# Designing a minibinder against a Pseudomonas response regulator

The target was a response regulator from Pseudomonas, with this sequence: MNRVVIAEDEGLLVEMLTELFAEEGFVVTAFGTADEAWRHLKAQQSPPDLLFTDVKMPGRMDGLELADAFSALWPAIPVVISSGHVHSAEHPHSQTSFLAKPWSFDALSKVCRNVRASTS

The starting minibinder was: MARVKIEVDGEEHTFKIREEPSEEGPLLIIEDEDGNEIVFEDKEGTYEELYEIVEEEEISLEEFEEMAKKNKAIRVILRLLKRLARRLSQ

Here is the predicted structure of the unmutated complex.
Amino acid sequence: MNRVVIAEDEGLLVEMLTELFAEEGFVVTAFGTADEAWRHLKAQQSPPDLLFTDVKMPGRMDGLELADAFSALWPAIPVVISSGHVHSAEHPHSQTSFLAKPWSFDALSKVCRNVRASTS
Amino acid sequence: MARVKIEVDGEEHTFKIREEPSEEGPLLIIEDEDGNEIVFEDKEGTYEELYEIVEEEEISLEEFEEMAKKNKAIRVILRLLKRLARRLSQ
């Protein structure tokens, strides 16, 4: 069973992502800050199959910092960084990709299919 | 624009669903009773069946459920609305 950790501070977006990932067969764990998500991820003995994070959230860490810390710990696990703007920032990790808001069902469903294909 | 009414614990909650054109294709917009919006991009026509119903003043829950049986994306929206209604009834 595939697992996703979501870091997103907008409650309506968390609810939407939760239902979408659940429909795709993922077990969802969501946090409103990168700091909370990172504390959770550090405490786990095994990684999720996907980290999905917004860039800007309340707290000390942002989503780019979260992605970097996560990828340093588990470099083979995909990370999707969600942004409200077209973002030109290059990310140093090859398993990290960017997805612009607003999301389409097809784009998110494709992410899930790619994750399932790589874990089977 | 259309309305969908969902009842939880004797309380009725209204959600508004509309389509807006954009430079990058149509957007489906869901609005709760407080005016908060969720926006979906629909370049592939994923929600087209829903657009046909949305031109009516009110979508019955039965009509929505029938569409959701055949369309995974619409099913996600229906489950989202029910989830939001349950939270508003808390």

All structures and binding effects described here were computed, and none was measured.

## The edge strand and the contact helix

The first variant was Ile38Leu, in the binder's fourth strand, where isoleucine rested against target Leu12. The mutation left predicted binding essentially unchanged, so the starting design remained the baseline. Leucine reached target Met16 as well as Leu12, but either aliphatic side chain seemed adequate for this hydrophobic patch.

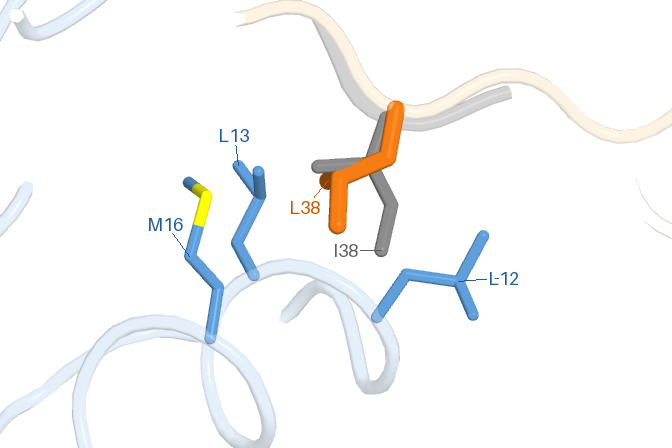
Ile38Leu, with the old side chain in gray, the new one in orange, and target Leu12, Leu13 and Met16 in blue. Dashes in these pictures mark polar contacts in a single prediction; only those that persist from model to model count as bonds in the text.

Glu44Asp+Arg83Lys changed a loop glutamate lying against target Asp106 and a third-helix arginine that formed salt bridges with target Glu15 and Glu19. When the pair was introduced, modelled binding held about steady, and the baseline stayed. Lys83 kept both bridges, while Asp44 lost its packing but remained near the like charge of Asp106. Preserving both charges probably kept the effect small.

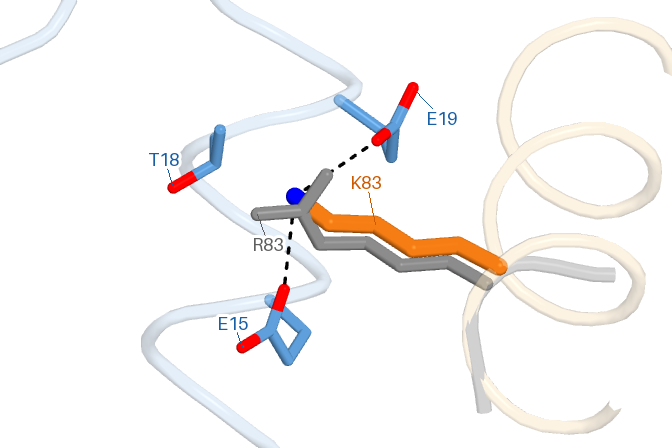
Arg83Lys beside target Glu15, Thr18 and Glu19.

Leu84Phe enlarged a helix residue that touched target Leu12 and Glu15. The prediction was that recognition of the target would deteriorate. Phenylalanine touched the same two residues, so the contacts offered no clear explanation, though a rigid ring may have fitted less comfortably.

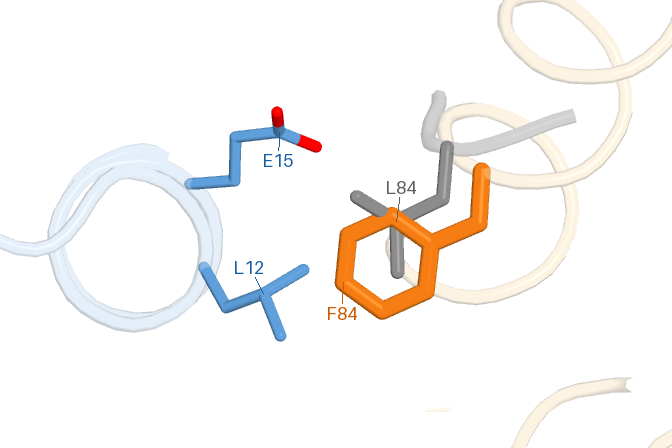
Leu84Phe with target Leu12 and Glu15.

Asn36Trp+Arg79His replaced a strand asparagine next to target Leu12 and a helix arginine that lay against target Glu19 and paired with Glu23. Carrying both, the binder was expected to attach far less firmly. No reliable bound arrangement emerged. The bulky tryptophan, the shorter and mostly neutral histidine, or both could have been responsible.

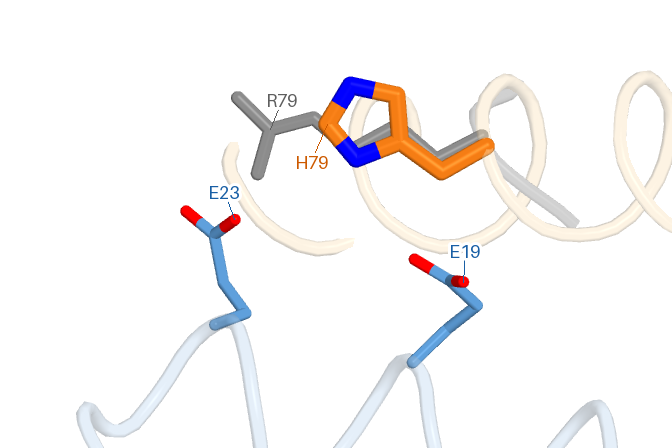
Arg79His near target Glu19 and Glu23.

Arg75Asn+Arg79His altered both binder arginines that formed salt bridges with target Glu23. According to the structural model, this greatly decreased binding. Asn75 made a hydrogen bond to Glu23 and His79 still touched target Glu19, but both bridges were gone. Neutral polar contacts were apparently a poor substitute for positive charge opposite this acidic helix.

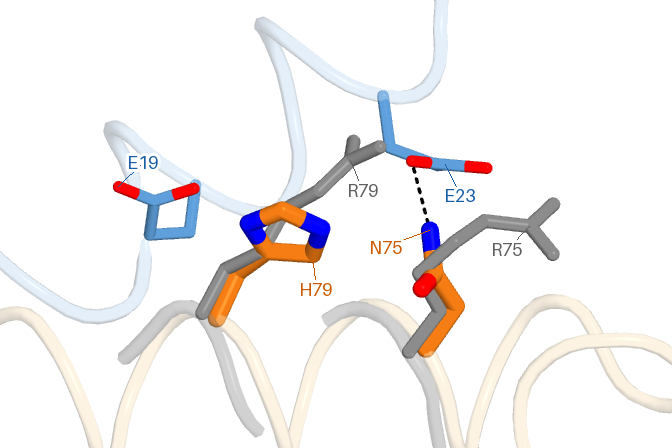
Arg75Asn+Arg79His opposite target Glu19 and Glu23.

Arg79Tyr+Arg83Tyr exchanged two arginines that between them paired with target Glu15, Glu19 and Glu23. The combination sharply weakened predicted binding, and the binder could not be placed with confidence. Tyrosines can donate hydrogen bonds, but probably could not make up for the lost charges.

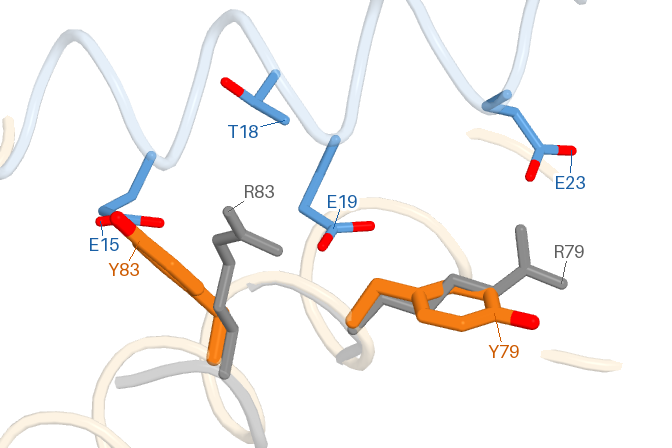
Arg79Tyr+Arg83Tyr laid onto the baseline's pose, with target Glu15, Thr18, Glu19 and Glu23.

## The loop and the contact helix

Thr46Arg changed a binder loop residue that only grazed target Asp106. When it went into the baseline, computed binding improved, and the mutation was carried forward. Arginine lay against Asp106 and formed a salt bridge with it, suggesting that extra reach and positive charge had engaged an underused carboxylate.

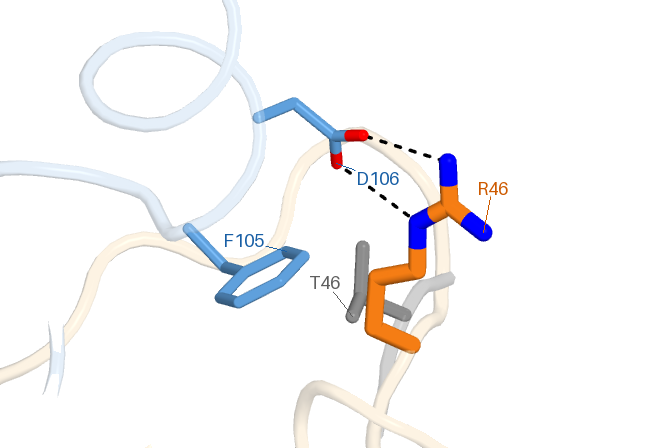
Thr46Arg beside target Phe105 and Asp106.

Arg83Leu, made on that new baseline, replaced the binder's partner for target Glu15 and Glu19. With this mutation, recognition was predicted to deteriorate severely, and no dependable complex was obtained. Since lysine had been tolerated here, the likely problem was putting an uncharged, greasy side chain between two acids.

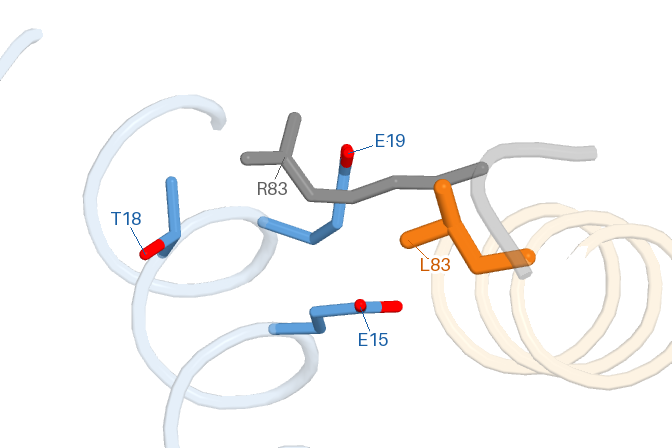
Arg83Leu with target Glu15, Thr18 and Glu19.

Ile77Val trimmed a helix residue that had no consistent contact with the target. Carrying it, the binder was predicted to attach more firmly, and Val77 joined Arg46 in the baseline. Valine made no steady contact either, and binder Arg83 lost its packing against target Glu19, so the contacts did not explain the gain. A subtle change in how the helix sat within the binder was one possibility.

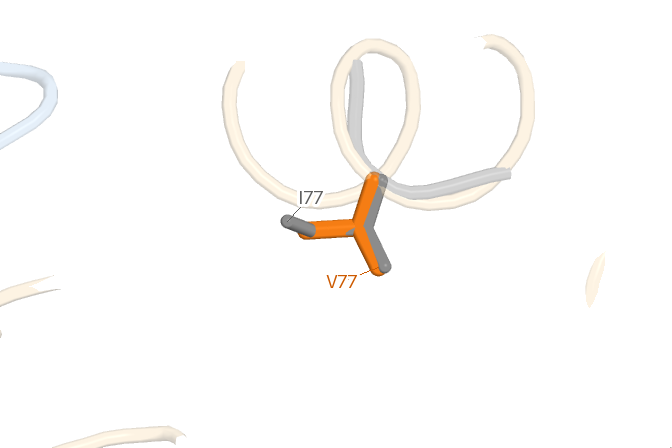
Ile77Val, with no target residue close enough to be drawn.

Arg46Ser shortened the loop residue now paired with target Asp106. In the structural model, it decreased binding. Serine formed a hydrogen bond to Asp106 in place of the salt bridge and packing, supporting the idea that arginine's charge and length mattered more than polarity alone.

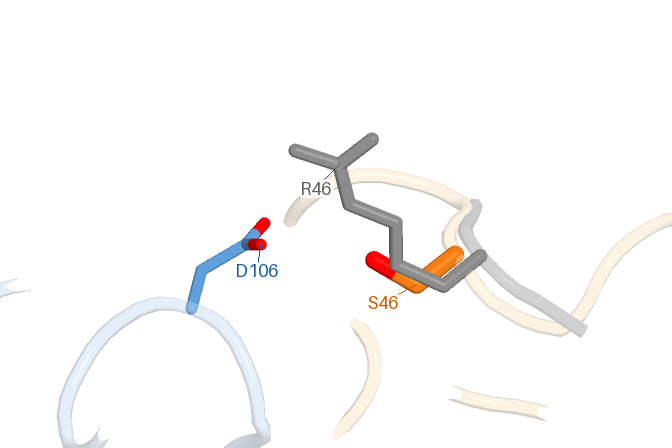
Arg46Ser next to target Asp106.

Ala73Gly+Arg87Asn changed opposite ends of the binder helix, where alanine sat against target Phe105 and arginine paired with target Glu15. Together they greatly weakened modelled binding. Gly73 hardly reached Phe105, and Asn87 offered Glu15 only a hydrogen bond. Binder Arg46 picked up a contact with Phe105, evidently without compensating. Lost packing, lost charge and glycine's tendency to loosen helices could all have contributed.

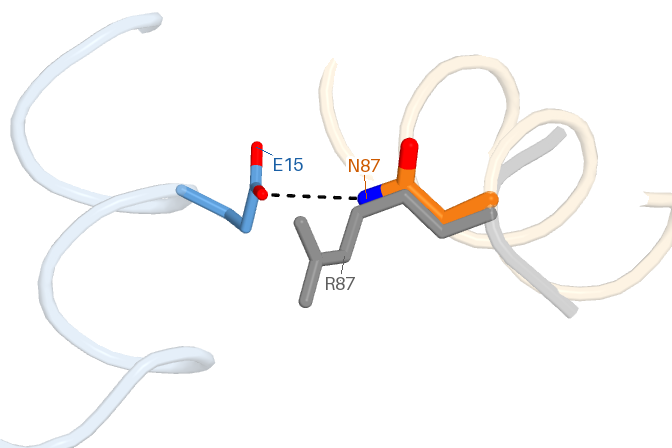
Arg87Asn beside target Glu15.

Glu44Pro replaced the loop glutamate that rested against target Asp106. When it was introduced, predicted binding declined steeply. Proline made no lasting target contact. Removing an acid beside another acid might have been expected to help, so the lost packing or proline's constraint on the loop backbone was the more plausible cause.

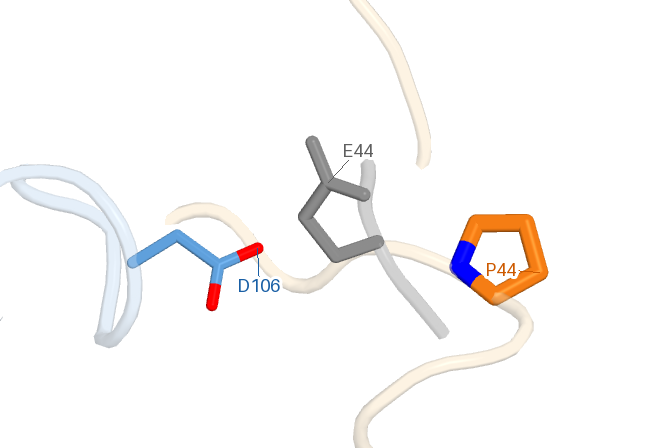
Glu44Pro near target Asp106.

## Hydrophobic contacts and their charged neighbors

Ile38Lys changed the strand residue that, in the current baseline, touched target Leu12 and Met16. The model indicated that recognition would deteriorate drastically, and it gave no trustworthy bound pose. Leucine had been acceptable here, so the cost probably came from pushing a charged amine into a nonpolar patch.

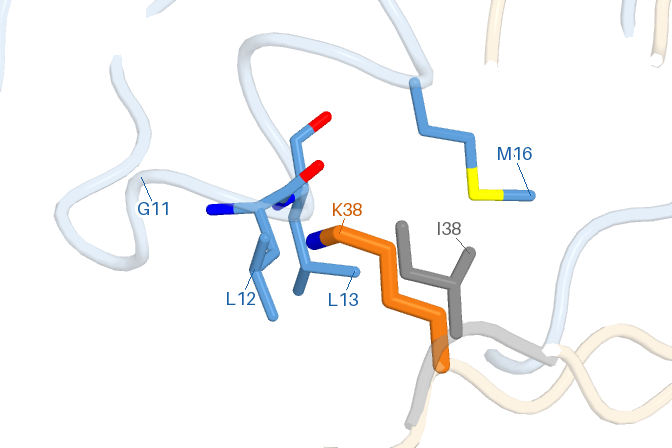
Ile38Lys laid onto the baseline's pose, with target Gly11, Leu12, Leu13 and Met16.

Val76Tyr+Arg87Asn replaced a valine nestled among target Glu19, Leu20, Glu23 and Phe105, along with an arginine bridging to target Glu15. With both mutations, the binder was expected to hold on far less firmly. Its placement became uncertain. Tyrosine may have been too large for the valine's niche, but Arg87Asn had also appeared in another poor variant, and neither mutation was tested alone.

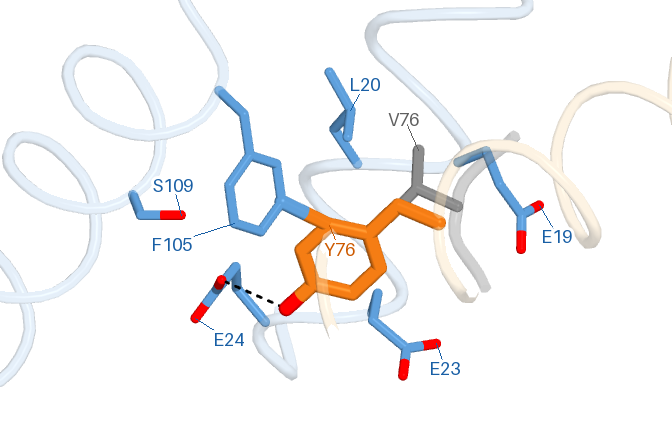
Val76Tyr among target Glu19, Leu20, Glu23 and Phe105.

Glu44Lys+Arg46Asn moved the loop's positive charge from one position to another. Both old residues touched target Asp106, the arginine through a salt bridge. According to the model, the pair decreased binding. Lys44 lay against Asp106 without forming a bridge, and Asn46 made a hydrogen bond to it. The result resembled Arg46Ser, suggesting that a nearby charge could not replace a well-positioned one.

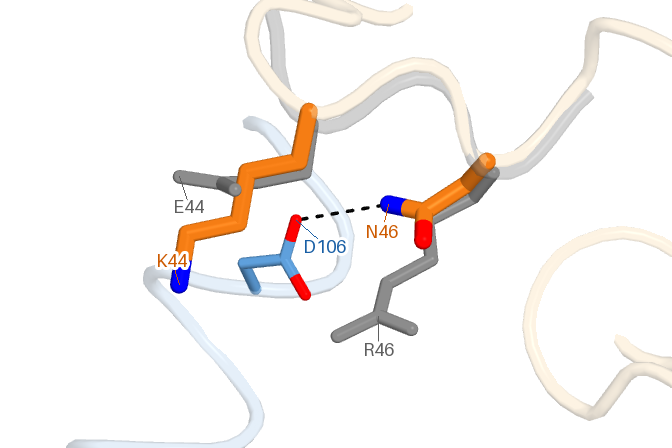
Glu44Lys+Arg46Asn around target Asp106.

Arg83Tyr, this time alone, replaced the arginine bridging target Glu15 and Glu19. It weakened computed binding by a wide margin and left no convincing docked structure. An aromatic ring thus fared as poorly as leucine, again pointing to a need for positive charge at this binder position.

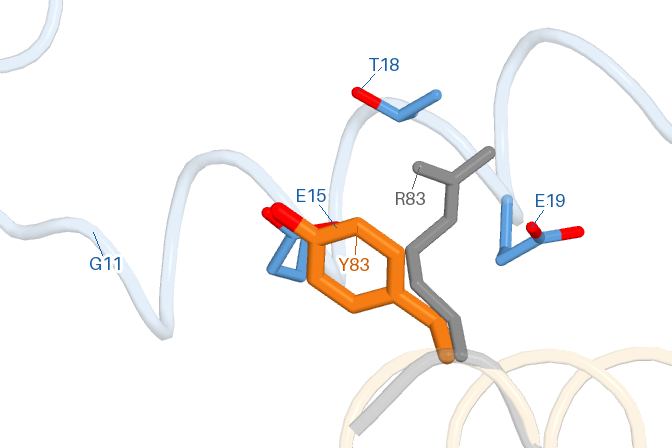
Arg83Tyr laid onto the baseline's pose, with target Glu15, Thr18 and Glu19.

## The strand beside the target's loop

Glu41Met+Tyr51Phe combined a strand mutation with one in the binder's first helix. Glu41 lay against target Pro102 and Ser104 and shared a backbone hydrogen bond with target Trp103, whereas Tyr51 had no regular target contact. When both were introduced, predicted binding improved, and the variant became the baseline.

Met41 kept the same contacts, Phe51 still had no steady ones, and binder Arg83 regained its packing against target Glu19. Methionine may have suited the proline surface while removing a negative charge near an acidic target, or phenylalanine may have helped the binder's own packing. The two contributions could not be separated.

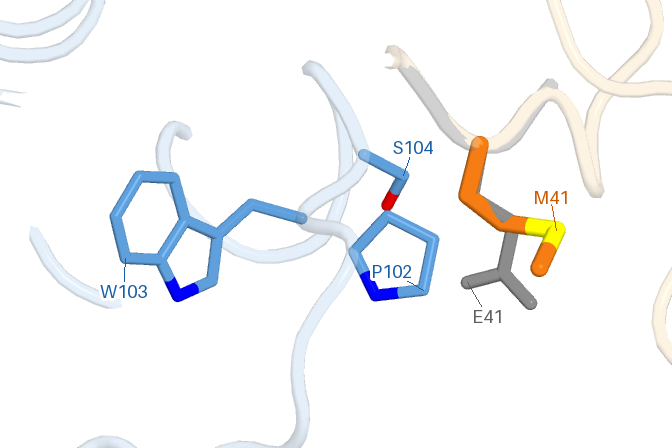
Glu41Met alongside target Pro102, Trp103 and Ser104.

Met41Phe put a ring in place of the methionine resting on target Pro102 and Ser104. Recognition was predicted to deteriorate with this change. Both contacts and the backbone bond to target Trp103 survived, and some contacts even appeared elsewhere, so the cause was not evident. Methionine's flexibility may simply have suited the site better.

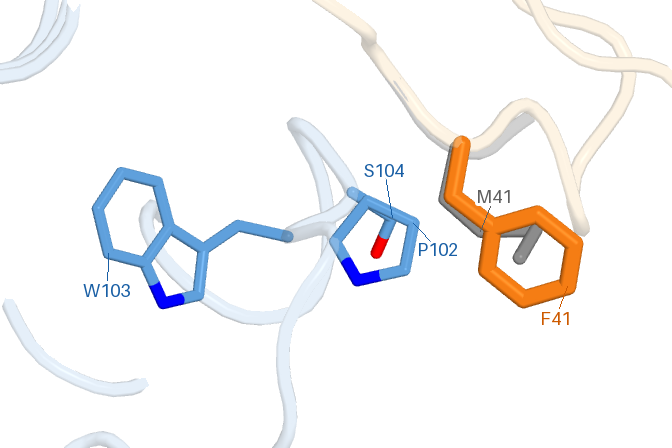
Met41Phe with target Pro102, Trp103 and Ser104.

Phe40Val shrank the neighboring strand residue, which leaned on target Met16. Carrying it, the binder was expected to attach about as firmly as before, and the baseline was retained. Valine only brushed Met16 and the target stretch from Pro102 to Phe105. Elsewhere, binder Lys72 gained a salt bridge with target Glu24 and binder Leu84 touched target Leu12, while binder Glu44 came close to the like charge of target Asp106. Either the ring contributed little or these shifts offset its loss.

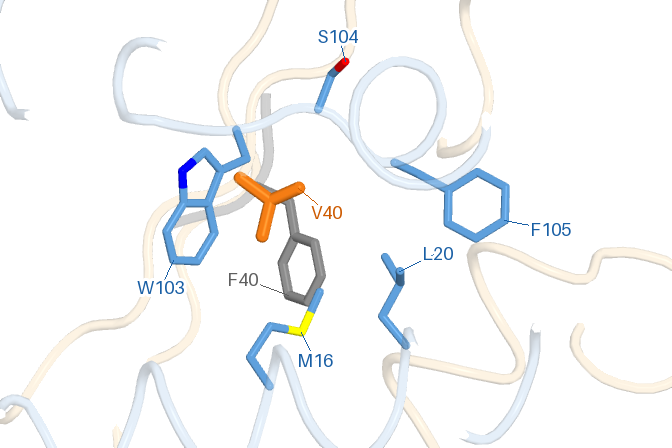
Phe40Val near target Met16, Leu20, Trp103 and Phe105.

## The interface as a whole

The best design was Glu41Met+Thr46Arg+Tyr51Phe+Ile77Val, which had a confidently modelled interface and was predicted to bind far better than the starting minibinder.

Its sequence was: MARVKIEVDGEEHTFKIREEPSEEGPLLIIEDEDGNEIVFMDKEGRYEELFEIVEEEEISLEEFEEMAKKNKAIRVVLRLLKRLARRLSQ

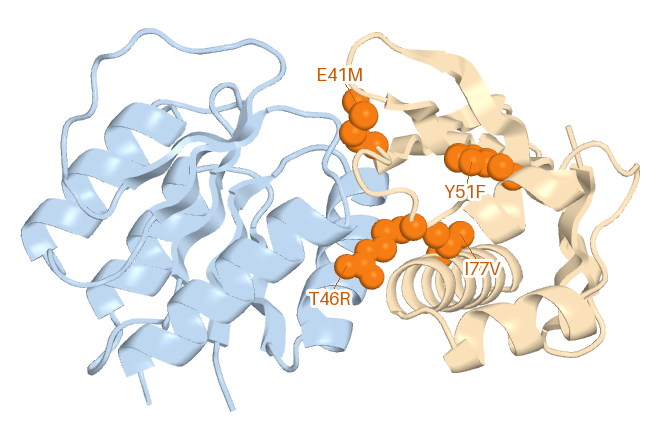
The final complex, with the target in pale blue, the binder in pale orange, and side chains that differ from the start as orange spheres.

Above all, the predictions favored positive side chains facing the target's acids. Binder Arg75, Arg79, Arg83 and Arg87 ran along one helix face opposite target Glu23, Glu19 and Glu15. The evidence was cleanest at position 83, where lysine was tolerated but leucine and tyrosine were very costly; the other three were changed only in double mutants. In the binder loop, Arg46 paired with target Asp106 and outperformed short polar residues.

Between these charged sites, the models favored nonpolar side chains of moderate size. On the binder, that meant isoleucine or leucine at 38 against target Leu12 and Met16, and leucine at 84. Small Ala73 and Val76 sat against target Phe105, although neither was tested alone. Position 41 supplied a backbone hydrogen bond to target Trp103 and did better with methionine than phenylalanine, while position 40 accepted either phenylalanine or valine. Away from the contact surface, Val77 was favored, and Phe51 was favored in combination with Met41.

The predictions argued against neutralizing the binder's basic helix face or Arg46, placing lysine at 38, putting proline at 44, and introducing phenylalanine at 41 or 84.